An arginine sits on a strand of EsaM, our target, with a phenylalanine nearby and a charged loop just before it. This is the patch that our binder, an antibody Fv, is modelled against, and we are going to change the antibody trial by trial. Every structure and outcome here comes from computation, and none from experiment.

Here is the target: MDLQWQRQTELWLRLMGASPQPSANSLTLNRGRDRVFLEQDQGRARLTLARSLPVPQRQPTLLRLLQLLQPEAGGGIPLRTWLAGDALWISAAAPPDSGAEQWTELARRQRRLLDRVMENPNENGQ

And here is the starting design: VH: QVQLVQSGAEVKKPGASVKVSCKAFGYTFTDYIMHWVRQAPGQGLEWVGWILPSRSITNYAQKFQGRVTMTRDTSISTAYMELSRLRSDDTAVYYCARELDRGRRLDIWGQGTMVTVSS VL: DIQMTQSPSSVSASVGDRVTIACRASESVDDDLNWYQQRPGKAPQLLIYAASNLESGVPSRFSGSGSGTDFTLTINSLQPEDFATYYCQQTYYIHWTFGGGTKLEIK

Backbone model:
Amino acid sequence: MDLQWQRQTELWLRLMGASPQPSANSLTLNRGRDRVFLEQDQGRARLTLARSLPVPQRQPTLLRLLQLLQPEAGGGIPLRTWLAGDALWISAAAPPDSGAEQWTELARRQRRLLDRVMENPNENGQ
Amino acid sequence: QVQLVQSGAEVKKPGASVKVSCKAFGYTFTDYIMHWVRQAPGQGLEWVGWILPSRSITNYAQKFQGRVTMTRDTSISTAYMELSRLRSDDTAVYYCARELDRGRRLDIWGQGTMVTVSS
Amino acid sequence: DIQMTQSPSSVSASVGDRVTIACRASESVDDDLNWYQQRPGKAPQLLIYAASNLESGVPSRFSGSGSGTDFTLTINSLQPEDFATYYCQQTYYIHWTFGGGTKLEIK
């Protein structure tokens, strides 16, 4: 049993405001339209966010996000992004030796980045 | 054109295991979460769990933890659900269904697989 | 787990009638509530997602409303093909739950 992983995932769930779940090599949360994945990846945590988007927004949002992932925008953690199904995906490995606090901040950063790309208000005034 | 085709009906004794398959056609299998939902005769729908085929990430209803295993073979676009230590109250039709992330909705369902557990 | 309570458990109505089916969640699920139709011997079919969005190909006589804990499915001009059982389902939590179902019988 990996007791450090178990302890950190239990703390991560609390920091994310989620209901308790059994510890596992991967955990998943719903956050509004977002699905957040925590995986154990080669001794490190990996944080992945999937946000569903209407068809017309998918390609433009991906392109704007890729523009923001220029070297000066990176924040020191490599992020990968892609479209699959009806969602935009962002994924990053957490720093080595990181714990629940760093994982929570990485998940929040991913969400803030997507929010910034989509900052224009919904144009539906109907 | 888009469809899910499930394996045929099964009859099992208590204590055995069953493995139901679900083959996807007409869409990119690895792009969408696959759910399993069951329905006992004359009863309502009961969620069993899901698998993300691209990463083999699973999530199971607490009631099935330790008895259910969901897997897939991406080379043949097929998802599987295995239920072990069968009891008579596991008798049900088992459906696979594709999730669309937007709205978290099950838009395409398989035809269902009847699993009968009797002594 | 979130409990989803549907009412009534069954209803009989005539073609052309307006029918309303209720679904109540034990805790708030925001608008993460879907509706499915299941005809006898068939797999369920999606009608409404996110409380009020009509799935493509579903007739406009179906509508959904509500948020939080109280939700309603309405059929505004009942047709013979609407004879079925209807299920609500919450998707707010990672562990999904369905309502117990409402059987609609057409006289």

Numbering runs sequentially along each chain, without an antibody scheme. Binder residues carry the label VH or VL, and all others belong to the target.

Our arginine is Arg35. At the start it forms salt bridges with VH Glu99 and VH Asp101 in CDR-H3. CDR-H1 rests against Ala84 and Gly85, CDR-H2 covers Phe37, Glu39 and Trp89, and CDR-L3 lies along Thr28 and Asn30.

We begin in CDR-H1 with VH Y32F, which takes the hydroxyl off a tyrosine resting against Gly85. The variant ranks far lower than the starting design, and the calculation cannot place it reliably on the target. The contacts do not explain so large an effect, since the hydroxyl has no hydrogen bond to EsaM.

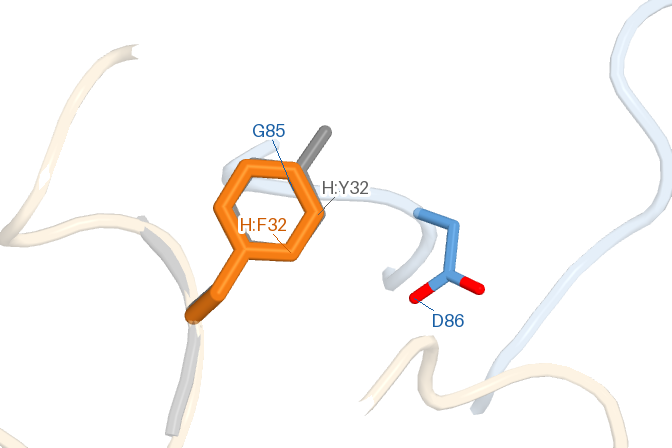
VH Y32F beside Gly85 and Asp86, with the old side chain in gray, the new one in orange and target residues in blue. Dashes in these pictures mark polar contacts in a single prediction; the discussion ignores those that don't recur across predictions.

The second trial is VH E99Y, in CDR-H3, where the glutamate pairs with Arg35. This is strongly disfavored by the calculation, and no dependable pose emerges. A tyrosine can lie against an arginine but cannot balance its charge, so the missing salt bridge is a likely cause.

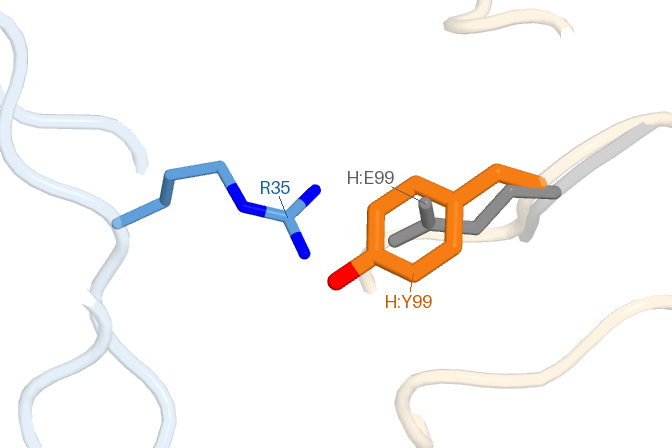
VH E99Y and Arg35, with the variant laid onto the earlier design's pose.

One residue along, VH L100N replaces a leucine that only grazes Asp86. The mutation is computed to be highly unfavorable, leaving the docking uncertain. With so little direct contact to lose, we might infer that the leucine helps shape CDR-H3 in a way a small polar amide cannot.

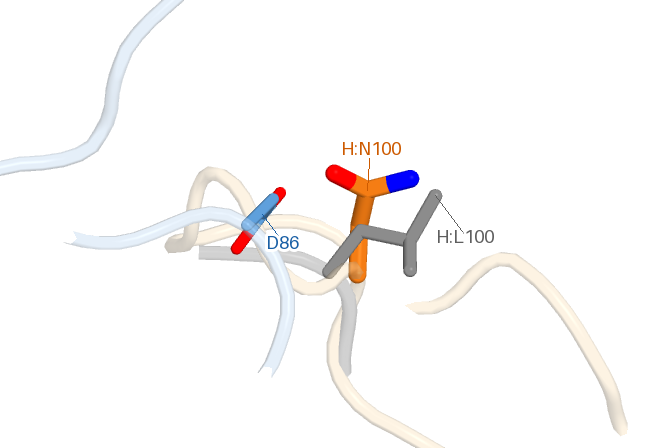
VH L100N near Asp86, superimposed on the earlier pose.

Now to CDR-H2 and VH I57V. The isoleucine lies across Ser26, Phe37 and Glu39, and valine is the same side chain less one carbon. This design ranks far lower and has no trustworthy pose. Perhaps the shorter side chain fails to fill the space over these strands.

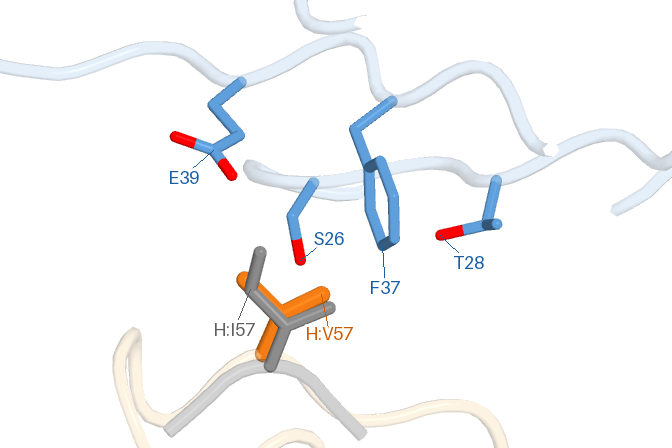
VH I57V with Ser26, Thr28, Phe37 and Glu39.

The fifth trial reverses a charge in CDR-H3, with VH D101K. The aspartate bridges to Arg35 and makes a backbone hydrogen bond with Asp86, while sitting close to that residue's negative charge. The calculation heavily disfavors the lysine and finds no convincing placement. Plausibly it turns an attraction to Arg35 into a repulsion.

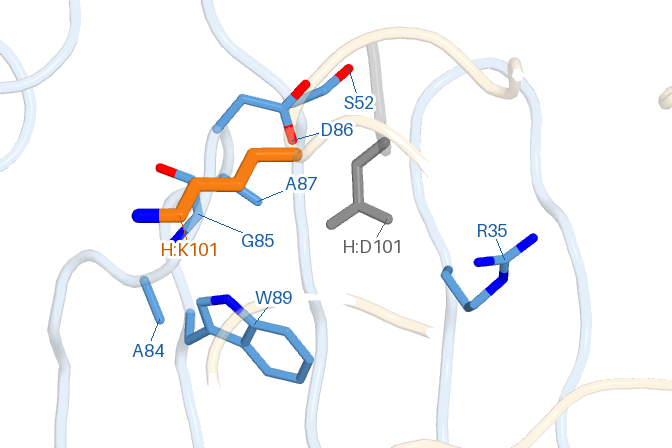
VH D101K, overlaid on the earlier pose, among Arg35, Ser52, Asp86, Ala87 and Trp89.

Next comes a pair, VH R104N and VL T91L. The arginine, in CDR-H3, leans on Asn30 and hydrogen bonds to the backbone of Gly32 and Asp34, close to the like charge of Arg35. The threonine, in CDR-L3, has a backbone hydrogen bond with Asn30. Together the mutations rank far lower. There is no reliable structure to inspect, and either could be responsible. The starting design remains the best design so far.

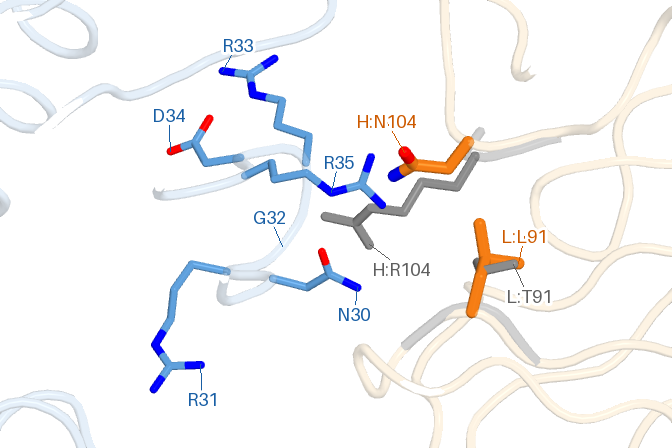
VH R104N and VL T91L, laid onto the earlier pose, beside the stretch from Asn30 to Arg35.

Trial seven is VL Y92K, at a CDR-L3 tyrosine that also meets Asn30 through a backbone hydrogen bond. The calculation favors it, and we carry it forward. The lysine keeps that bond, and elsewhere VH Asn59 gains a hydrogen bond to Thr28. The new side chain adds no contact itself, so the benefit may be indirect, perhaps a small shift in how the antibody sits.

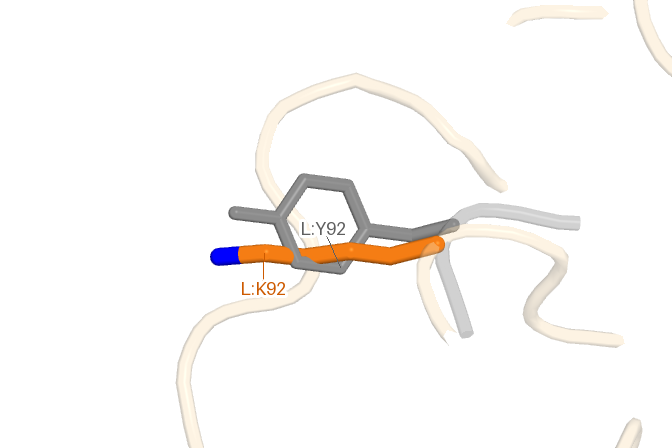
VL Y92K, with no target residue near enough to be drawn.

On this new background we try VH D31N, in CDR-H1. The aspartate sits against Ala84 and Gly85 and hydrogen bonds to the Gly85 backbone. The result ranks far below the best design so far. Asparagine keeps the packing but loses that hydrogen bond, and the one from VH Asn59 to Thr28 goes too. Matching the aspartate's shape is apparently not enough to preserve the polar contact.

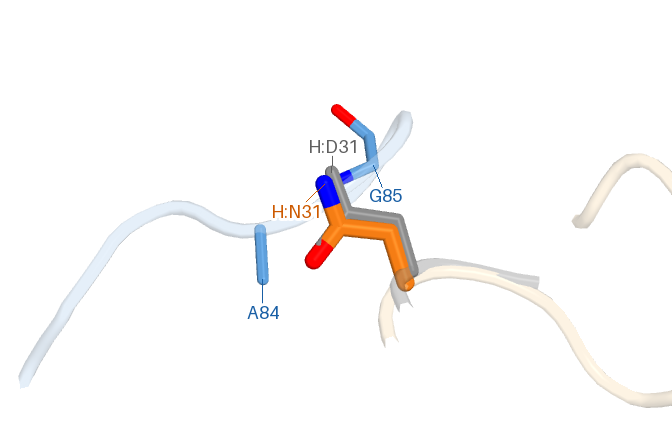
VH D31N against Ala84 and Gly85.

With VH I57L we return to the isoleucine over Ser26, Phe37 and Glu39, this time keeping its size and moving its branch. The change is computed to be very unfavorable. Leucine still reaches Phe37 and Glu39, but leaves Ser26, and VH Asn59 lets go of Thr28. These are modest losses for such a drop, but taken with the valine they suggest that exact shape matters here.

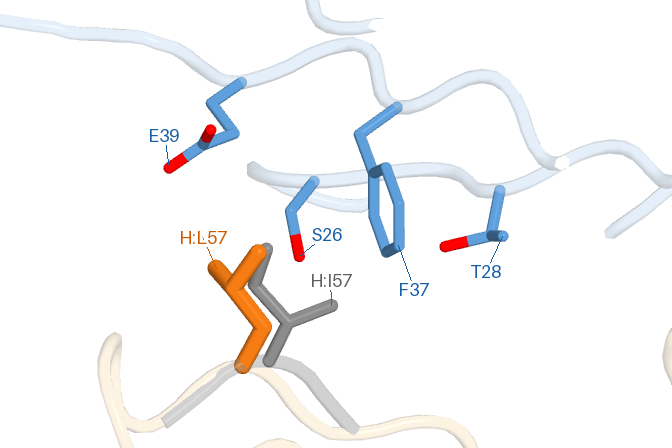
VH I57L with Ser26, Thr28, Phe37 and Glu39.

The tenth trial combines VH D31S and VH R104T. Small hydroxyl side chains replace both the aspartate at Ala84 and Gly85 and the arginine that reaches Asn30, Gly32 and Asp34. The pair is strongly disfavored, and the model settles on no clear pose. Both old residues hydrogen bond to target backbone, so the design may be losing its hold in separate places, though we cannot divide the blame.

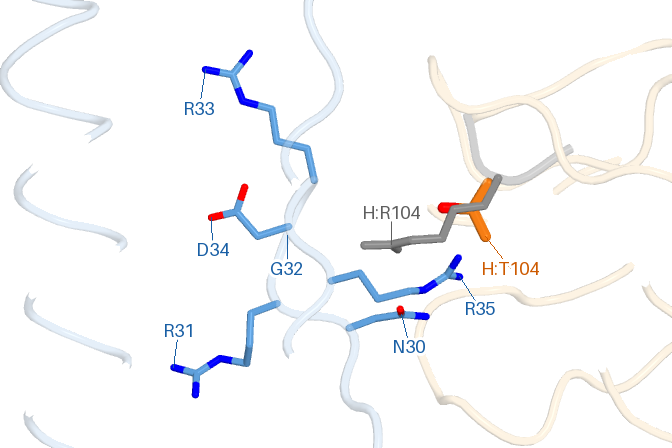
VH R104T, placed on the earlier pose, alongside Asn30 through Arg35.

Now consider VH D101M with VH R104F. These remove the aspartate's salt bridge to Arg35 and the arginine's hydrogen bonds to Gly32 and Asp34. They also remove a negative charge near Asp86 and a positive one near Arg35. The design ranks higher, and both mutations join VL Y92K in the best design so far.

VH Met101 now nestles against Ala50 and Trp89 and keeps the backbone bond with Asp86. VH Phe104 lies against Asn30, Arg33 and Arg35, and VH Leu100 closes in on Asp86. Meanwhile VH Arg102 leaves Ser52, and the hydrogen bonds from VH Asn59 to Thr28 and from VL Lys92 to Asn30 disappear. Methionine suits a nonpolar patch, and an aromatic ring can sit beside arginines without repelling them, so better packing and less charge conflict probably outweigh the lost bonds. The credit belongs to the pair, since neither is tested alone.

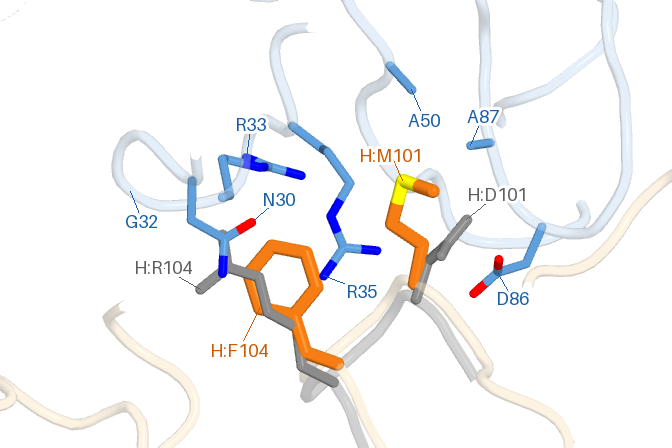
VH D101M and VH R104F among Asn30, Arg33, Arg35, Ala50, Asp86 and Ala87.

Within the same loop, VH R102E reverses the charge of a residue whose remaining contact is a backbone hydrogen bond with Asp86. It is computed to be favorable, and we keep it. The glutamate makes the same bond and nothing new, so the contacts leave this gain unexplained.

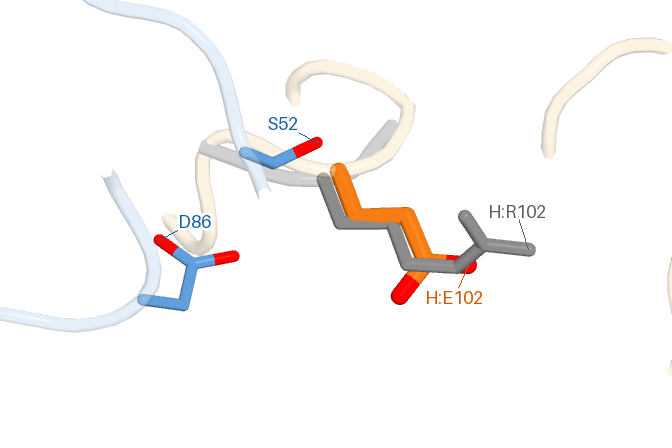
VH R102E near Ser52 and Asp86.

Trial thirteen, VL T91S, trims a methyl group from the threonine that has a backbone bond with Asn30. The ranking is about the same, so threonine stays. Serine preserves the bond, VL Lys92 regains its own to Asn30, and VH Met101 loses a contact it has by now made with Ala87. A backbone interaction plausibly has little need of that methyl.

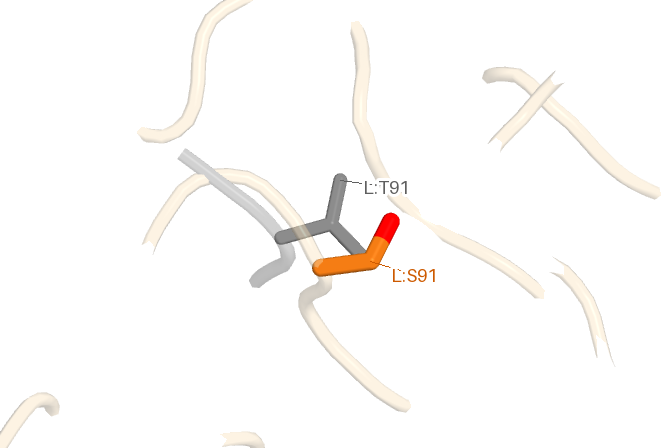
VL T91S, with no target residue within drawing range.

We then revisit VH Y32F, at the tyrosine on Gly85, together with VL K92R, at a lysine that now just brushes Asn30. The calculation neither favors nor disfavors the pair, and it is not adopted. Phenylalanine still rests on Gly85, and the arginine only skims Asn30 and Gly32. Recall that VH Y32F alone ranks far lower in the starting design. Its cost evidently depends on context, whether that means the mutations carried forward or its partner here.

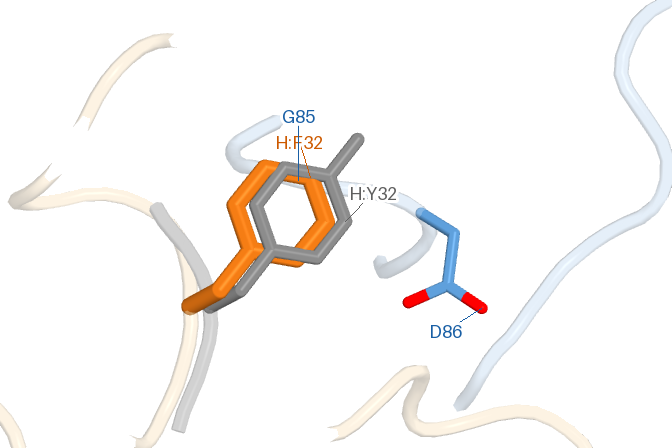
VH Y32F next to Gly85 and Asp86.

In trial fifteen, VH I33T and VL I94V each shrink an isoleucine. The first, in CDR-H1, touches Arg35, and the second, in CDR-L3, now touches Thr28, Leu29 and Arg35. The variant ranks about level with the best design so far, which we retain. The threonine hardly reaches Arg35, the valine keeps only Thr28, and VH Met101 trades Trp89 for Ser52. It seems that some of this packing can be spared or compensated.

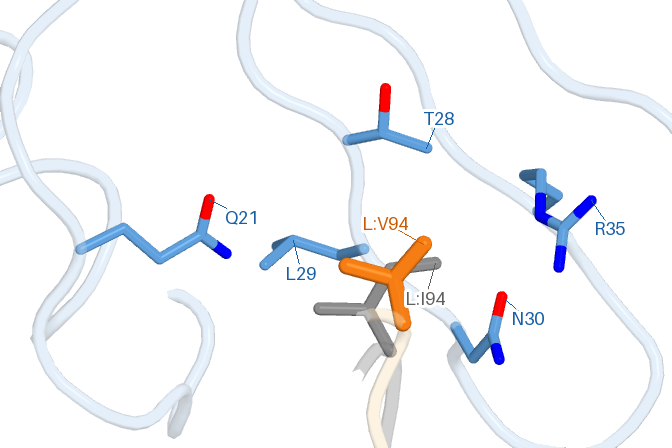
VL I94V with Gln21, Thr28, Leu29, Asn30 and Arg35.

Back in CDR-H2, we take VH I57Y with VH N59Y. The isoleucine at this stage lies on Phe37 and Glu39, while the asparagine makes glancing contact with Gln21 and Thr28. This design ranks lower and is set aside. Yet VH Tyr57 covers Ser26, Phe37 and Glu39 and hydrogen bonds to Glu39, and VH Tyr59 rests on Gln21. The added contacts do not account for the decline. The rings may crowd the loop, but we cannot single out either one.

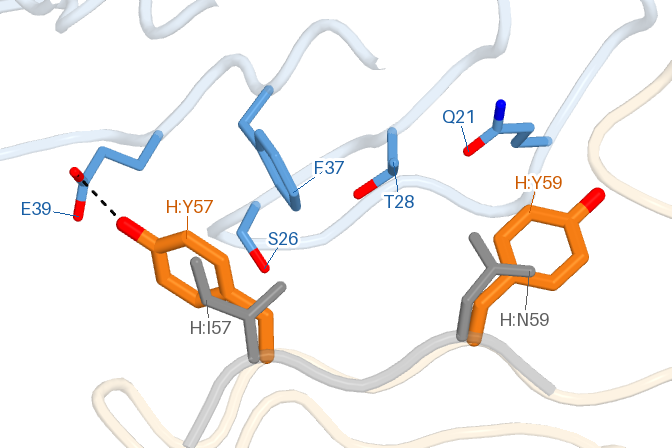
VH I57Y and VH N59Y facing Gln21, Ser26, Thr28, Phe37 and Glu39.

The best design overall therefore carries VL Y92K with VH D101M, R102E and R104F. It ranks far higher than the start, and its interface is predicted with confidence.

Here is its sequence: VH: QVQLVQSGAEVKKPGASVKVSCKAFGYTFTDYIMHWVRQAPGQGLEWVGWILPSRSITNYAQKFQGRVTMTRDTSISTAYMELSRLRSDDTAVYYCARELMEGFRLDIWGQGTMVTVSS VL: DIQMTQSPSSVSASVGDRVTIACRASESVDDDLNWYQQRPGKAPQLLIYAASNLESGVPSRFSGSGSGTDFTLTINSLQPEDFATYYCQQTKYIHWTFGGGTKLEIK

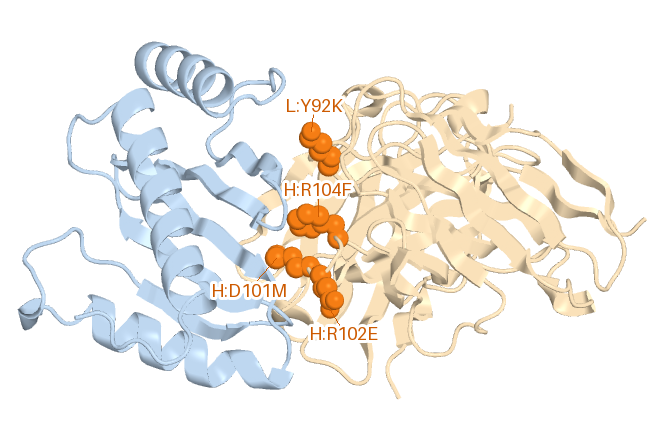
The whole final complex, with the target in pale blue, the binder in pale orange and the side chains that differ from the start as orange spheres.

So what does EsaM want from a binder? Around Arg35, the predictions favor a glutamate at VH 99 for the salt bridge, accompanied by a pair of uncharged side chains: methionine at VH 101 on Ala50, Ala87 and Trp89, and phenylalanine at VH 104 against Asn30, Arg33 and Arg35. They favor keeping leucine at VH 100, aspartate at VH 31 for the Gly85 backbone, and isoleucine at VH 57 over Phe37. Glutamate at VH 102 and lysine at VL 92 are also preferred, for less visible reasons. VH Trp50 on Thr28, VH Leu52 on Phe37 and Trp89, and VH Arg55 paired with Glu39 contribute to the modelled interface, but are never varied.

The calculation tolerates somewhat smaller residues at VL 91, and at VH 33 and VL 94 together. It argues against lysine at VH 101, tyrosine at VH 99, asparagine at VH 31 or VH 100, paired tyrosines at VH 57 and VH 59, and both combinations that put a small polar residue at VH 104. And at VH 57, over the target's strands, it disfavors even isoleucine's closest relatives, valine and leucine.